The target is human neurotrophin-4.

Target sequence: GVSETAPASRRGELAVCDAVSGWVTDRRTAVDLRGREVEVLGEVPAAGGSPLRQYFFETRCKADNAEEGGPGAGGGGCRGVDRRHWVSECKAKQSYVRALTADAQGRVGWRWIRIDTACVCTLLSRTGRA

Starting minibinder sequence: MSEDEIIDIFADEFIGLMLEMVRLGQHRVSITGDPEKAKYKTAEDLESPEFREEVRRFLRYNSSPEGQQ

The predicted pose of the binder on its target:
């Protein structure tokens, strides 16, 4: 057994959308502000010292197709939402971060790239509670 | 660029990501990425000098050879 150790039923704070966060050190490509694919460098040179690893903190929705009994997965309903009255969805959100990258011509520079940064709940009323 | 300058770039980006999360209503923040250690943070908390120094210490430790063992 693996997931039985999760304290999901305990009293306390529970997110309405389940997210997975982690440090990403092996991103090799990304999309910049102009929609172009760029190469992401693994290290940033430091003057007078060892290179520093370039890494990103990324957050995305947990993958899951289940819709009942504690939703919160990406593309699924939000936890704690009354489904008789609301359509809800946990959706990934992207943001831009600066990263040391190379363009198609090999030119190195700091560029804004898109990464997943949140999993957020959106709600729509089914009929406006008439 | 010096190590400190690079760490500042990383810290600015890290804190910027957290501010974006808070703007979207995601107030549970963990510097280490462990969701069980996440704490409630406001934008004011994230913009404080004390928090920035905590982020810088974390980034320096994890980017250096000592932090990687």
């Amino acid at each position: 057994g693996v997931s039985e150790t999760a304290p999901a039923s305990r009293r306390g704070e529970l997110a309405v959308c389940d997210a997975v966060s982690g440090w990403v050190t092996d991103r090799r490509t990304a999309v910049d502000l102009r929609g172009r694919e760029v190469e992401v460098l693994g290290e940033v040179p430091a003057a007078g010292g060892s290179p520093l690893r370039q890494y990103f903190f990324e957050t995305r929705c947990k993958a899951d197709n289940a819709e009942e009994g504690g939703p919160g997965a990406g593309g699924g309903g939000c936890r704690g939402v009354d489904r008789r009255h609301w359509v809800s969805e946990c959706k990934a959100k992207q943001s831009y971060v600066r990263a040391l990258t190379a363009d198609a011509q090999g030119r190195v520079g700091w560029r804004w790239i898109r990464i997943d940064t949140a999993c957020v709940c959106t709600l729509l009323s089914r009929t406006g509670r008439a | 660029m010096s190590e400190d300058e690079i760490i500042d770039i990383f810290a600015d980006e890290f804190i910027g990501l957290m501010l974006e999360m808070v703007r979207l209503g995601q107030h549970r923040v963990s510097i280490t990425g462990d969701p069980e250690k996440a704490k409630y943070k406001t934008a004011e908390d994230l913009e404080s000098p004390e928090f920035r120094e905590e982020v810088r210490r974390f980034l320096r430790y994890n980017s250096s050879p000592e932090g990687q063992q």

All structures and binding changes described here are a model's predictions, not measurements.

## Trial 1: E13N/I31L/S63M

E13N/I31L/S63M leaves predicted binding as poor as that of the starting design, which remains the incumbent. The replacements remove a charge from the binder's first helix, reshape a hydrophobic loop residue and add a nonpolar side chain to the third helix. Neither design is placed reliably on the target, so there are no contacts to compare.

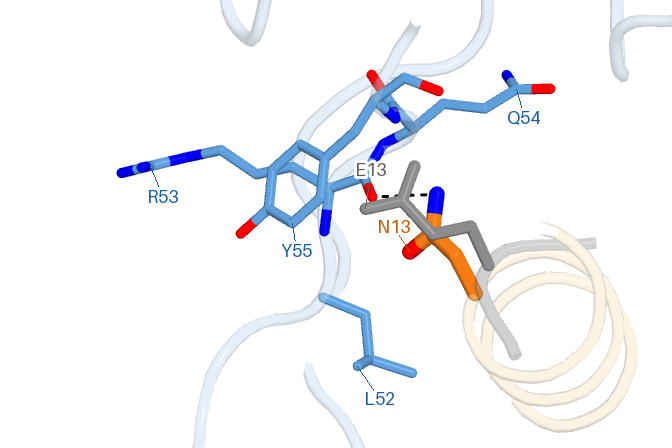
E13N near target Leu52, Arg53, Gln54 and Tyr55, with the old binder overlaid on the new pose, the old side chain gray, the new one orange and target residues blue. Each close-up shows one of several predicted models, with close polar atoms joined by dashes; the text follows the consensus of the predictions, so the two can differ.

## Trial 2: M1H/S63Y/Q68E

With M1H/S63Y/Q68E, binding is expected to stay equally poor. A more polar first residue, an aromatic ring in the third helix and an acid in the tail still yield no dependable binding mode, and the starting design is retained.

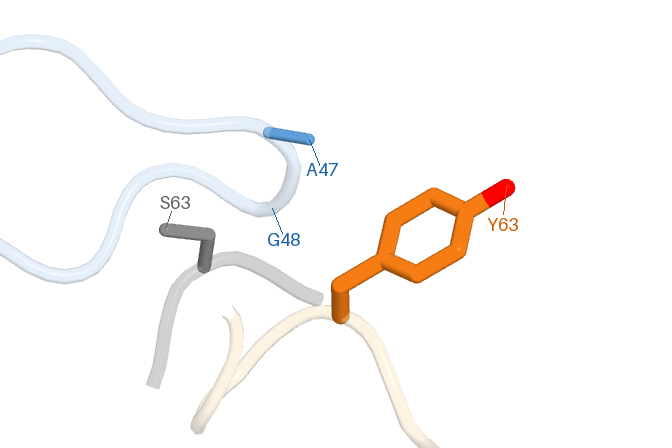
S63Y near target Ala47 and Gly48, with the old binder overlaid on the new pose.

## Trial 3: F10V/F14V/F58W

The calculation finds F10V/F14V/F58W no better than the incumbent. Two rings in the binder's first helix shrink to valines while one in the third helix grows to tryptophan. The docking remains uncertain, and the replacements are dropped.

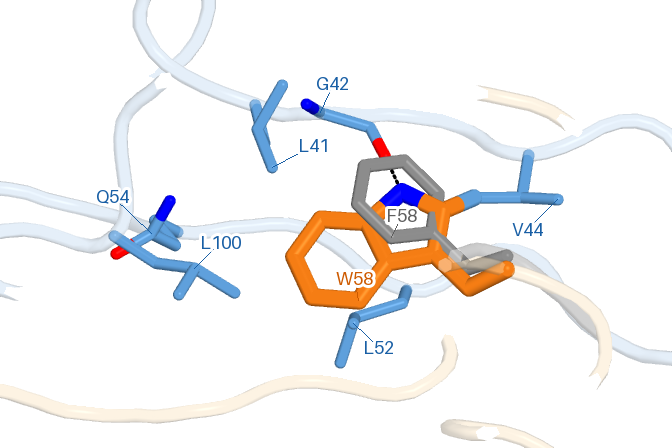
F58W among target Leu41, Gly42, Val44, Leu52, Gln54 and Leu100, with the old binder overlaid on the new pose.

## Trial 4: E13Y/I31M

E13Y/I31M makes no difference to the poor predicted binding. Trading an acid for an aromatic ring in the first helix, and a branched loop residue for a flexible one, does not settle the binder on the target. The starting design stays.

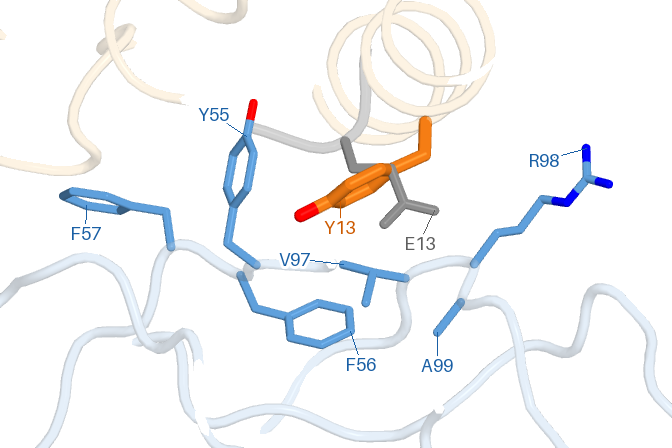
E13Y near target Tyr55, Phe57, Val97 and Arg98.

## Trial 5: F10M/Q26I

The F10M/Q26I variant is expected to be a much stronger binder and becomes the incumbent. It has a credible pose, in which Met10 of the binder's first helix just grazes target Arg53 and Tyr55. Binder Ile26, in a loop, makes no consistent contact with the target.

A flexible methionine may fit where a rigid phenylalanine could not, or isoleucine may influence the binder's own fold. These sparse contacts do not explain so large a gain, and neither replacement can be credited alone.

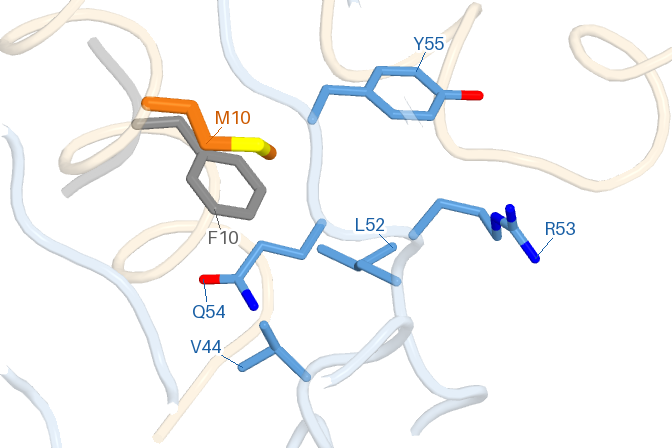
F10M beside target Val44, Leu52, Arg53, Gln54 and Tyr55.

## Trial 6: T32N

T32N is predicted to diminish binding sharply and is discarded. In the incumbent, loop residue Thr32 only brushes target Trp23, yet with asparagine the binder loses its reliable placement. That light contact hardly accounts for the result. One possibility is that the branched threonine helps hold the loop in shape.

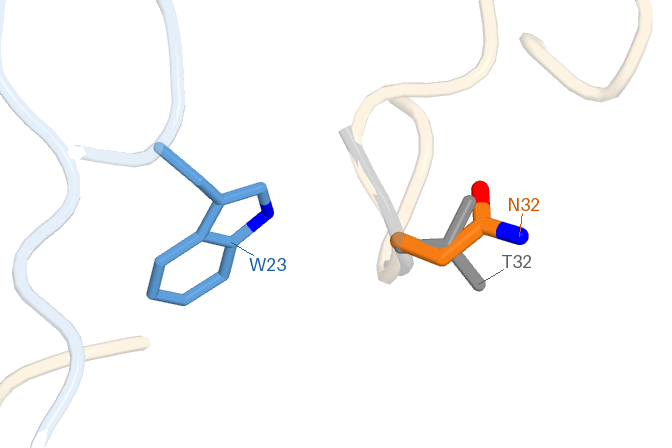
T32N near target Trp23, with the old binder overlaid on the new pose.

## Trial 7: N62I

N62I is predicted to boost binding greatly and is carried forward. Asn62, in the binder's third helix, lay against target Tyr55 and made a backbone hydrogen bond to it. Ile62 packs against both Tyr55 and target Trp23, suggesting that a hydrocarbon side chain suits these two aromatic rings better than a polar amide, which is costly to strip of water.

Elsewhere, binder Met10 settles onto target Tyr55, and binder Ser63 gains a hydrogen bond to the backbone of target Arg53. The gain comes despite binder Leu17 leaving target Phe57 and binder Glu20 losing its salt bridge to target Lys93.

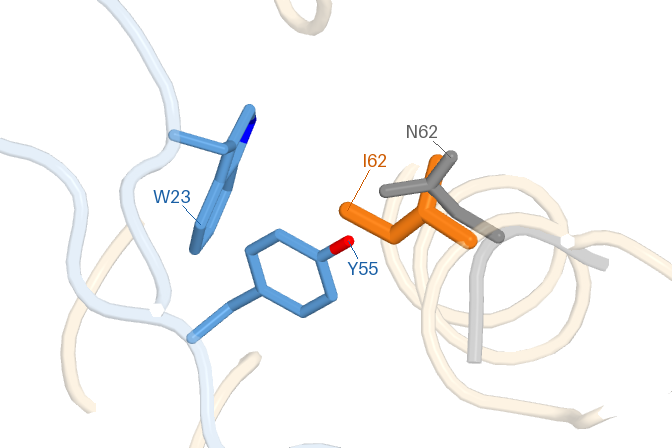
N62I with target Trp23 and Tyr55.

## Trial 8: I9W

I9W is disfavored by the calculation, so the incumbent stands. Ile9 in the binder's first helix rests against target Arg98 and Trp110. Tryptophan keeps the Trp110 contact but exchanges Arg98 for target Gln54.

One turn along the helix, binder Glu13 loses its packing with target Val97 and its hydrogen bond to the Arg98 backbone. The bulky indole may shift this stretch of helix, at a cost that new bonds from binder Glu20 to target Lys93 and Ser95 apparently do not repay.

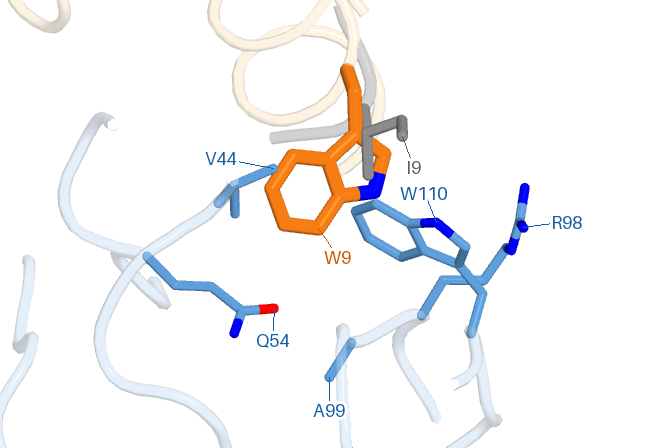
I9W among target Val44, Gln54, Arg98, Ala99 and Trp110.

## Trial 9: I9F

Predicted binding is about the same with I9F, and the incumbent keeps Ile9. Phenylalanine preserves the contacts with target Arg98 and Trp110, so this site seems to accommodate a single ring more readily than an indole. Binder Glu20 gains bonds to target Lys93 and Ser95 while binder Ser63 loses its hydrogen bonds to target Arg53, changes that may roughly cancel.

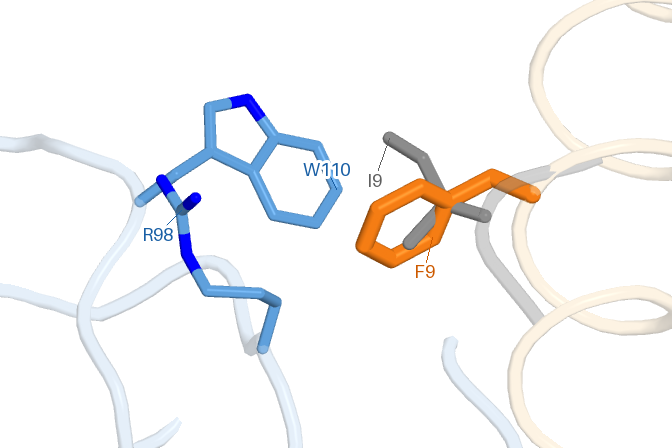
I9F beside target Arg98 and Trp110.

## Trial 10: E20D/I31R/P65F

E20D/I31R/P65F is expected to give a far weaker binder and is set aside. In the incumbent, loop residue Ile31 makes a backbone hydrogen bond to target Trp23, while binder Glu20 and Pro65 lightly touch target Lys93 and Pro51, respectively. The variant has no trustworthy pose. A charged arginine might disturb the loop beside Trp23, but the shortened acid or the lost proline could also be responsible.

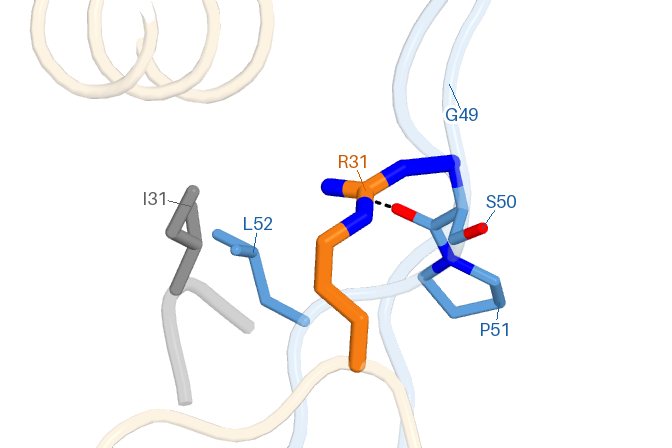
I31R near target Gly49, Ser50, Pro51 and Leu52, with the old binder overlaid on the new pose.

## Trial 11: I6W/E13Y

The calculation strongly disfavors I6W/E13Y, leaving the incumbent in place. Both positions lie in the binder's first helix. Ile6 nestles against target Val44, Ala46 and Leu52. Glu13 packs against target Val97 and Arg98, forming a salt bridge with the arginine and a hydrogen bond to its backbone. With two large aromatics here, the docking becomes uncertain, plausibly because one or both crowd a closely fitted surface.

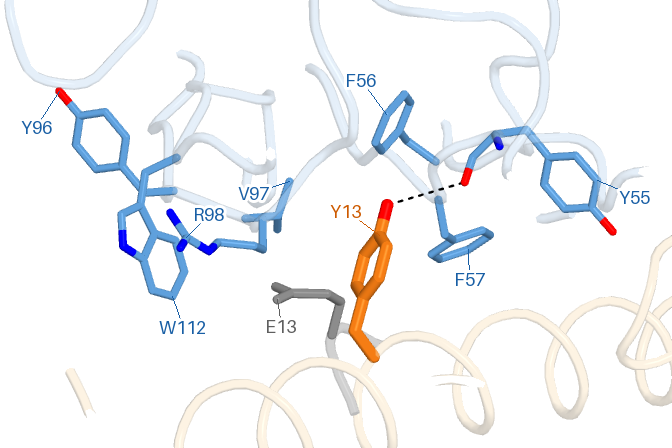
E13Y near target Tyr55, Phe57, Val97, Arg98 and Trp112.

## Trial 12: E3R/F58E

E3R/F58E is roughly neutral in the calculation and is not adopted. Near the start of the binder's first helix, Arg3 keeps the contact that glutamate made with target Leu52 and adds hydrogen bonds to the backbone of target Ser50 and Pro51. In the third helix, Phe58 packed against target Trp23, whereas Glu58 scarcely reaches it. The new polar bonds may offset the lost aromatic packing.

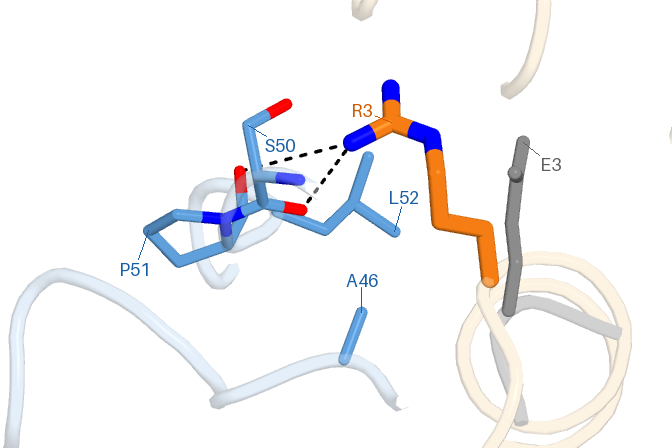
E3R beside target Ala46, Ser50, Pro51 and Leu52.

## Trial 13: E13N/F58E

Combining E13N/F58E is predicted to diminish binding severely, and the pair is rejected. It removes the charge that binder Glu13 paired with target Arg98 and the ring that binder Phe58 laid against target Trp23, and no reliable pose remains. F58E was tolerated alongside E3R, so the accompanying replacement matters, though this does not show that E13N is harmful by itself.

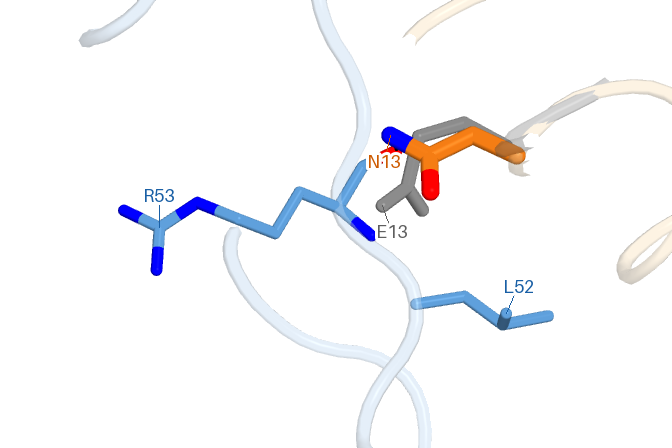
E13N near target Leu52 and Arg53, with the old binder overlaid on the new pose.

## Trial 14: E20Y/I62F/Q68Y

E20Y/I62F/Q68Y is heavily disfavored by the calculation, and the incumbent is kept. Before the change, binder Glu20 skims target Lys93, binder Ile62 spans target Trp23 and Tyr55, and binder Gln68 leans on target Arg53. With aromatic rings at all three positions, the binder cannot be placed with confidence. Phenylalanine may be too large for the space isoleucine fills, but its effect cannot be separated from those of the tyrosines.

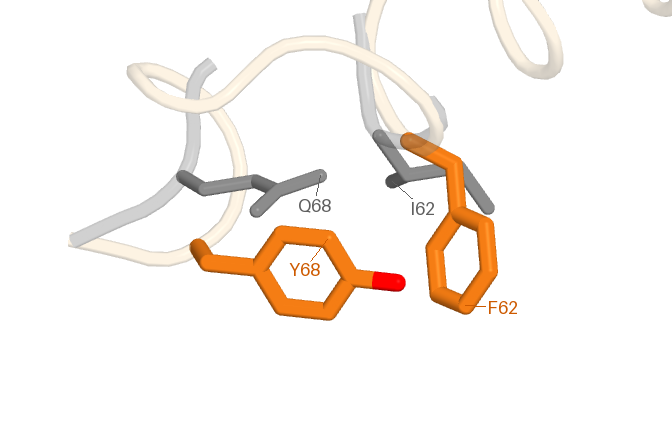
I62F and Q68Y, with the old binder overlaid on the new pose and no target residue near enough to draw.

## Trial 15: E3T/E13N/M21R

E3T/E13N/M21R is favored by the calculation, and all three replacements pass into the incumbent. All sit in the binder's first helix. Thr3 maintains the packing against target Leu52. Asn13 gives up glutamate's salt bridge and packing with target Arg98, but still bonds to that residue's backbone and contacts target Val97, so the charge appears dispensable here. Binder Met21 grazed target Thr117 and Ala118, and Arg21 is similarly peripheral, near target Ser21, Thr59 and Thr117.

Binder Glu20 gains a salt bridge to target Lys93 and a hydrogen bond to target Ser95. Those bonds also appeared in trials 8, 9 and 12 without an overall gain, so the contacts do not point to a single cause.

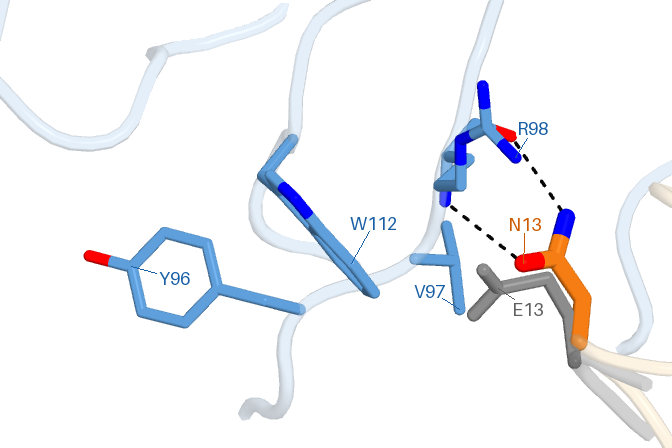
E13N beside target Tyr96, Val97, Arg98 and Trp112.

## Trial 16: K39V/F58I

The K39V/F58I variant is expected to be a much weaker binder and is dropped. In the incumbent, loop residue Lys39 has no lasting target contact, while Phe58 packs against target Trp23. The variant lacks a dependable pose. Isoleucine, branched close to the backbone, may fit the third helix poorly, or valine may alter the loop. Ring loss alone is an incomplete explanation, given trial 12.

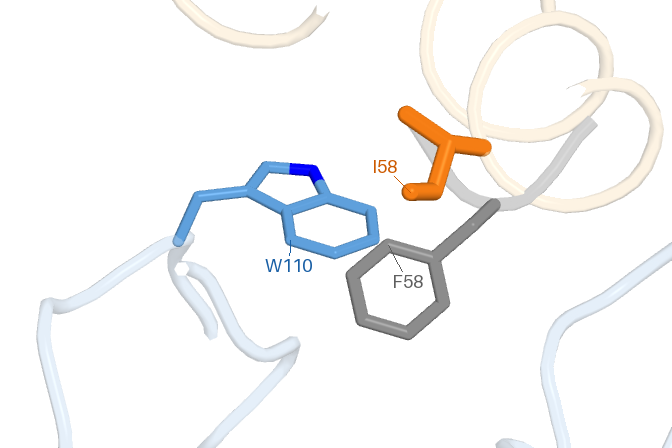
F58I near target Trp110, with the old binder overlaid on the new pose.

## Trial 17: S63F

S63F leaves expected binding essentially unchanged, so serine stays. In the binder's third helix, Ser63 contacts target Leu52, and phenylalanine extends that reach to target Arg53 and Tyr55. However, binder Ile7, Met10 and Ile62 lose their packing with target Leu52, Gln54 and Trp23, respectively. The larger side chain seems to gain contacts at its neighbors' expense.

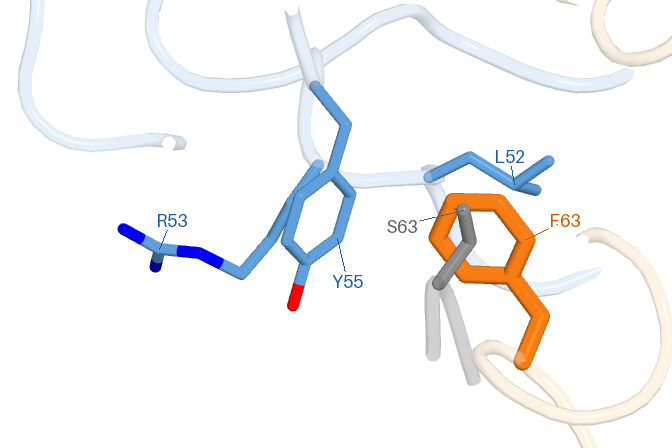
S63F beside target Leu52, Arg53 and Tyr55.

## Trial 18: M10Q/E36A/F58Y

The calculation neither favors nor disfavors M10Q/E36A/F58Y, and the incumbent is retained. Binder Gln10 trades methionine's packing against target Gln54 and Tyr55 for a hydrogen bond to the Tyr55 backbone. Binder Tyr58 meets target Trp23 as phenylalanine did, and loop position 36 makes no persistent contact in either form. Binder Glu20 loses its salt bridge and binder Gln68 its hold on target Arg53, with no evident net cost.

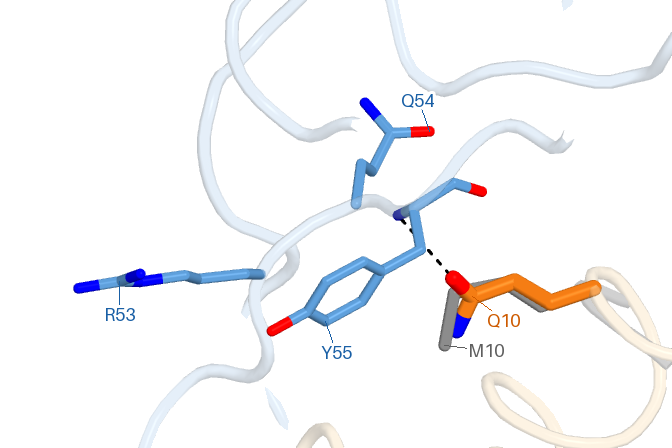
M10Q beside target Arg53, Gln54 and Tyr55.

## What the predictions favor

The best design is the incumbent from trial 15, which carries E3T/F10M/E13N/M21R/Q26I/N62I. It has a confidently modelled interface and is expected to be a far stronger binder than the starting design.

Final sequence: MSTDEIIDIMADNFIGLMLERVRLGIHRVSITGDPEKAKYKTAEDLESPEFREEVRRFLRYISSPEGQQ

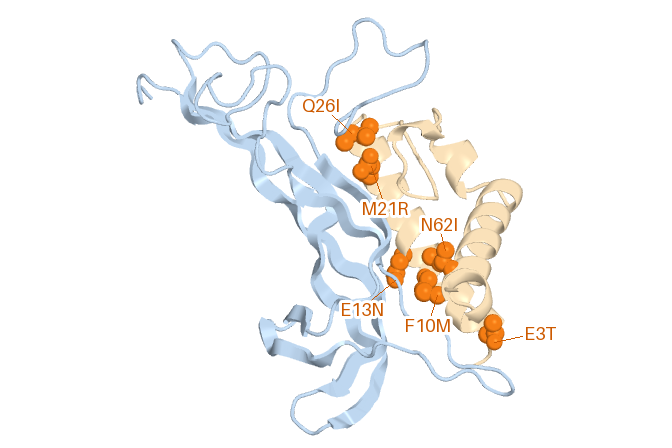
The final complex, with the target pale blue, the binder pale orange and side chains that differ from the start as orange spheres.

The predictions favor a binder that covers the target's exposed aromatic residues with well-fitted hydrophobic side chains. The clearest case is binder Ile62 against target Trp23 and Tyr55. Binder Phe14, Phe58 and Leu59 also gather around Trp23, and Phe14 and Met18 cover target Phe57. A flexible methionine suits binder position 10, and glutamine there is tolerated in a variant that also has tyrosine at 58.

Along the first helix, the favored design uses medium-sized nonpolar residues: Ile6 and Ile7 at the patch around target Leu52, Ile9 against target Arg98 and Trp110, and Leu17 against target Val97 and Thr117. Polar binder residues complete the interface, with Asn13 bonding to the backbone of target Arg98, Glu20 to target Lys93 and Ser95, and Gln68 to target Arg53. Individual salt bridges are a poor guide to the outcome.

The predictions argue against tryptophan at binder position 9 and asparagine at 32 or 62. Less specifically, they disfavor introducing several bulky aromatics together, at 6 and 13 or at 20, 62 and 68, and two of the three variants lacking a ring at 58 fare far worse. Added bulk is best judged by whether the neighboring contacts survive it.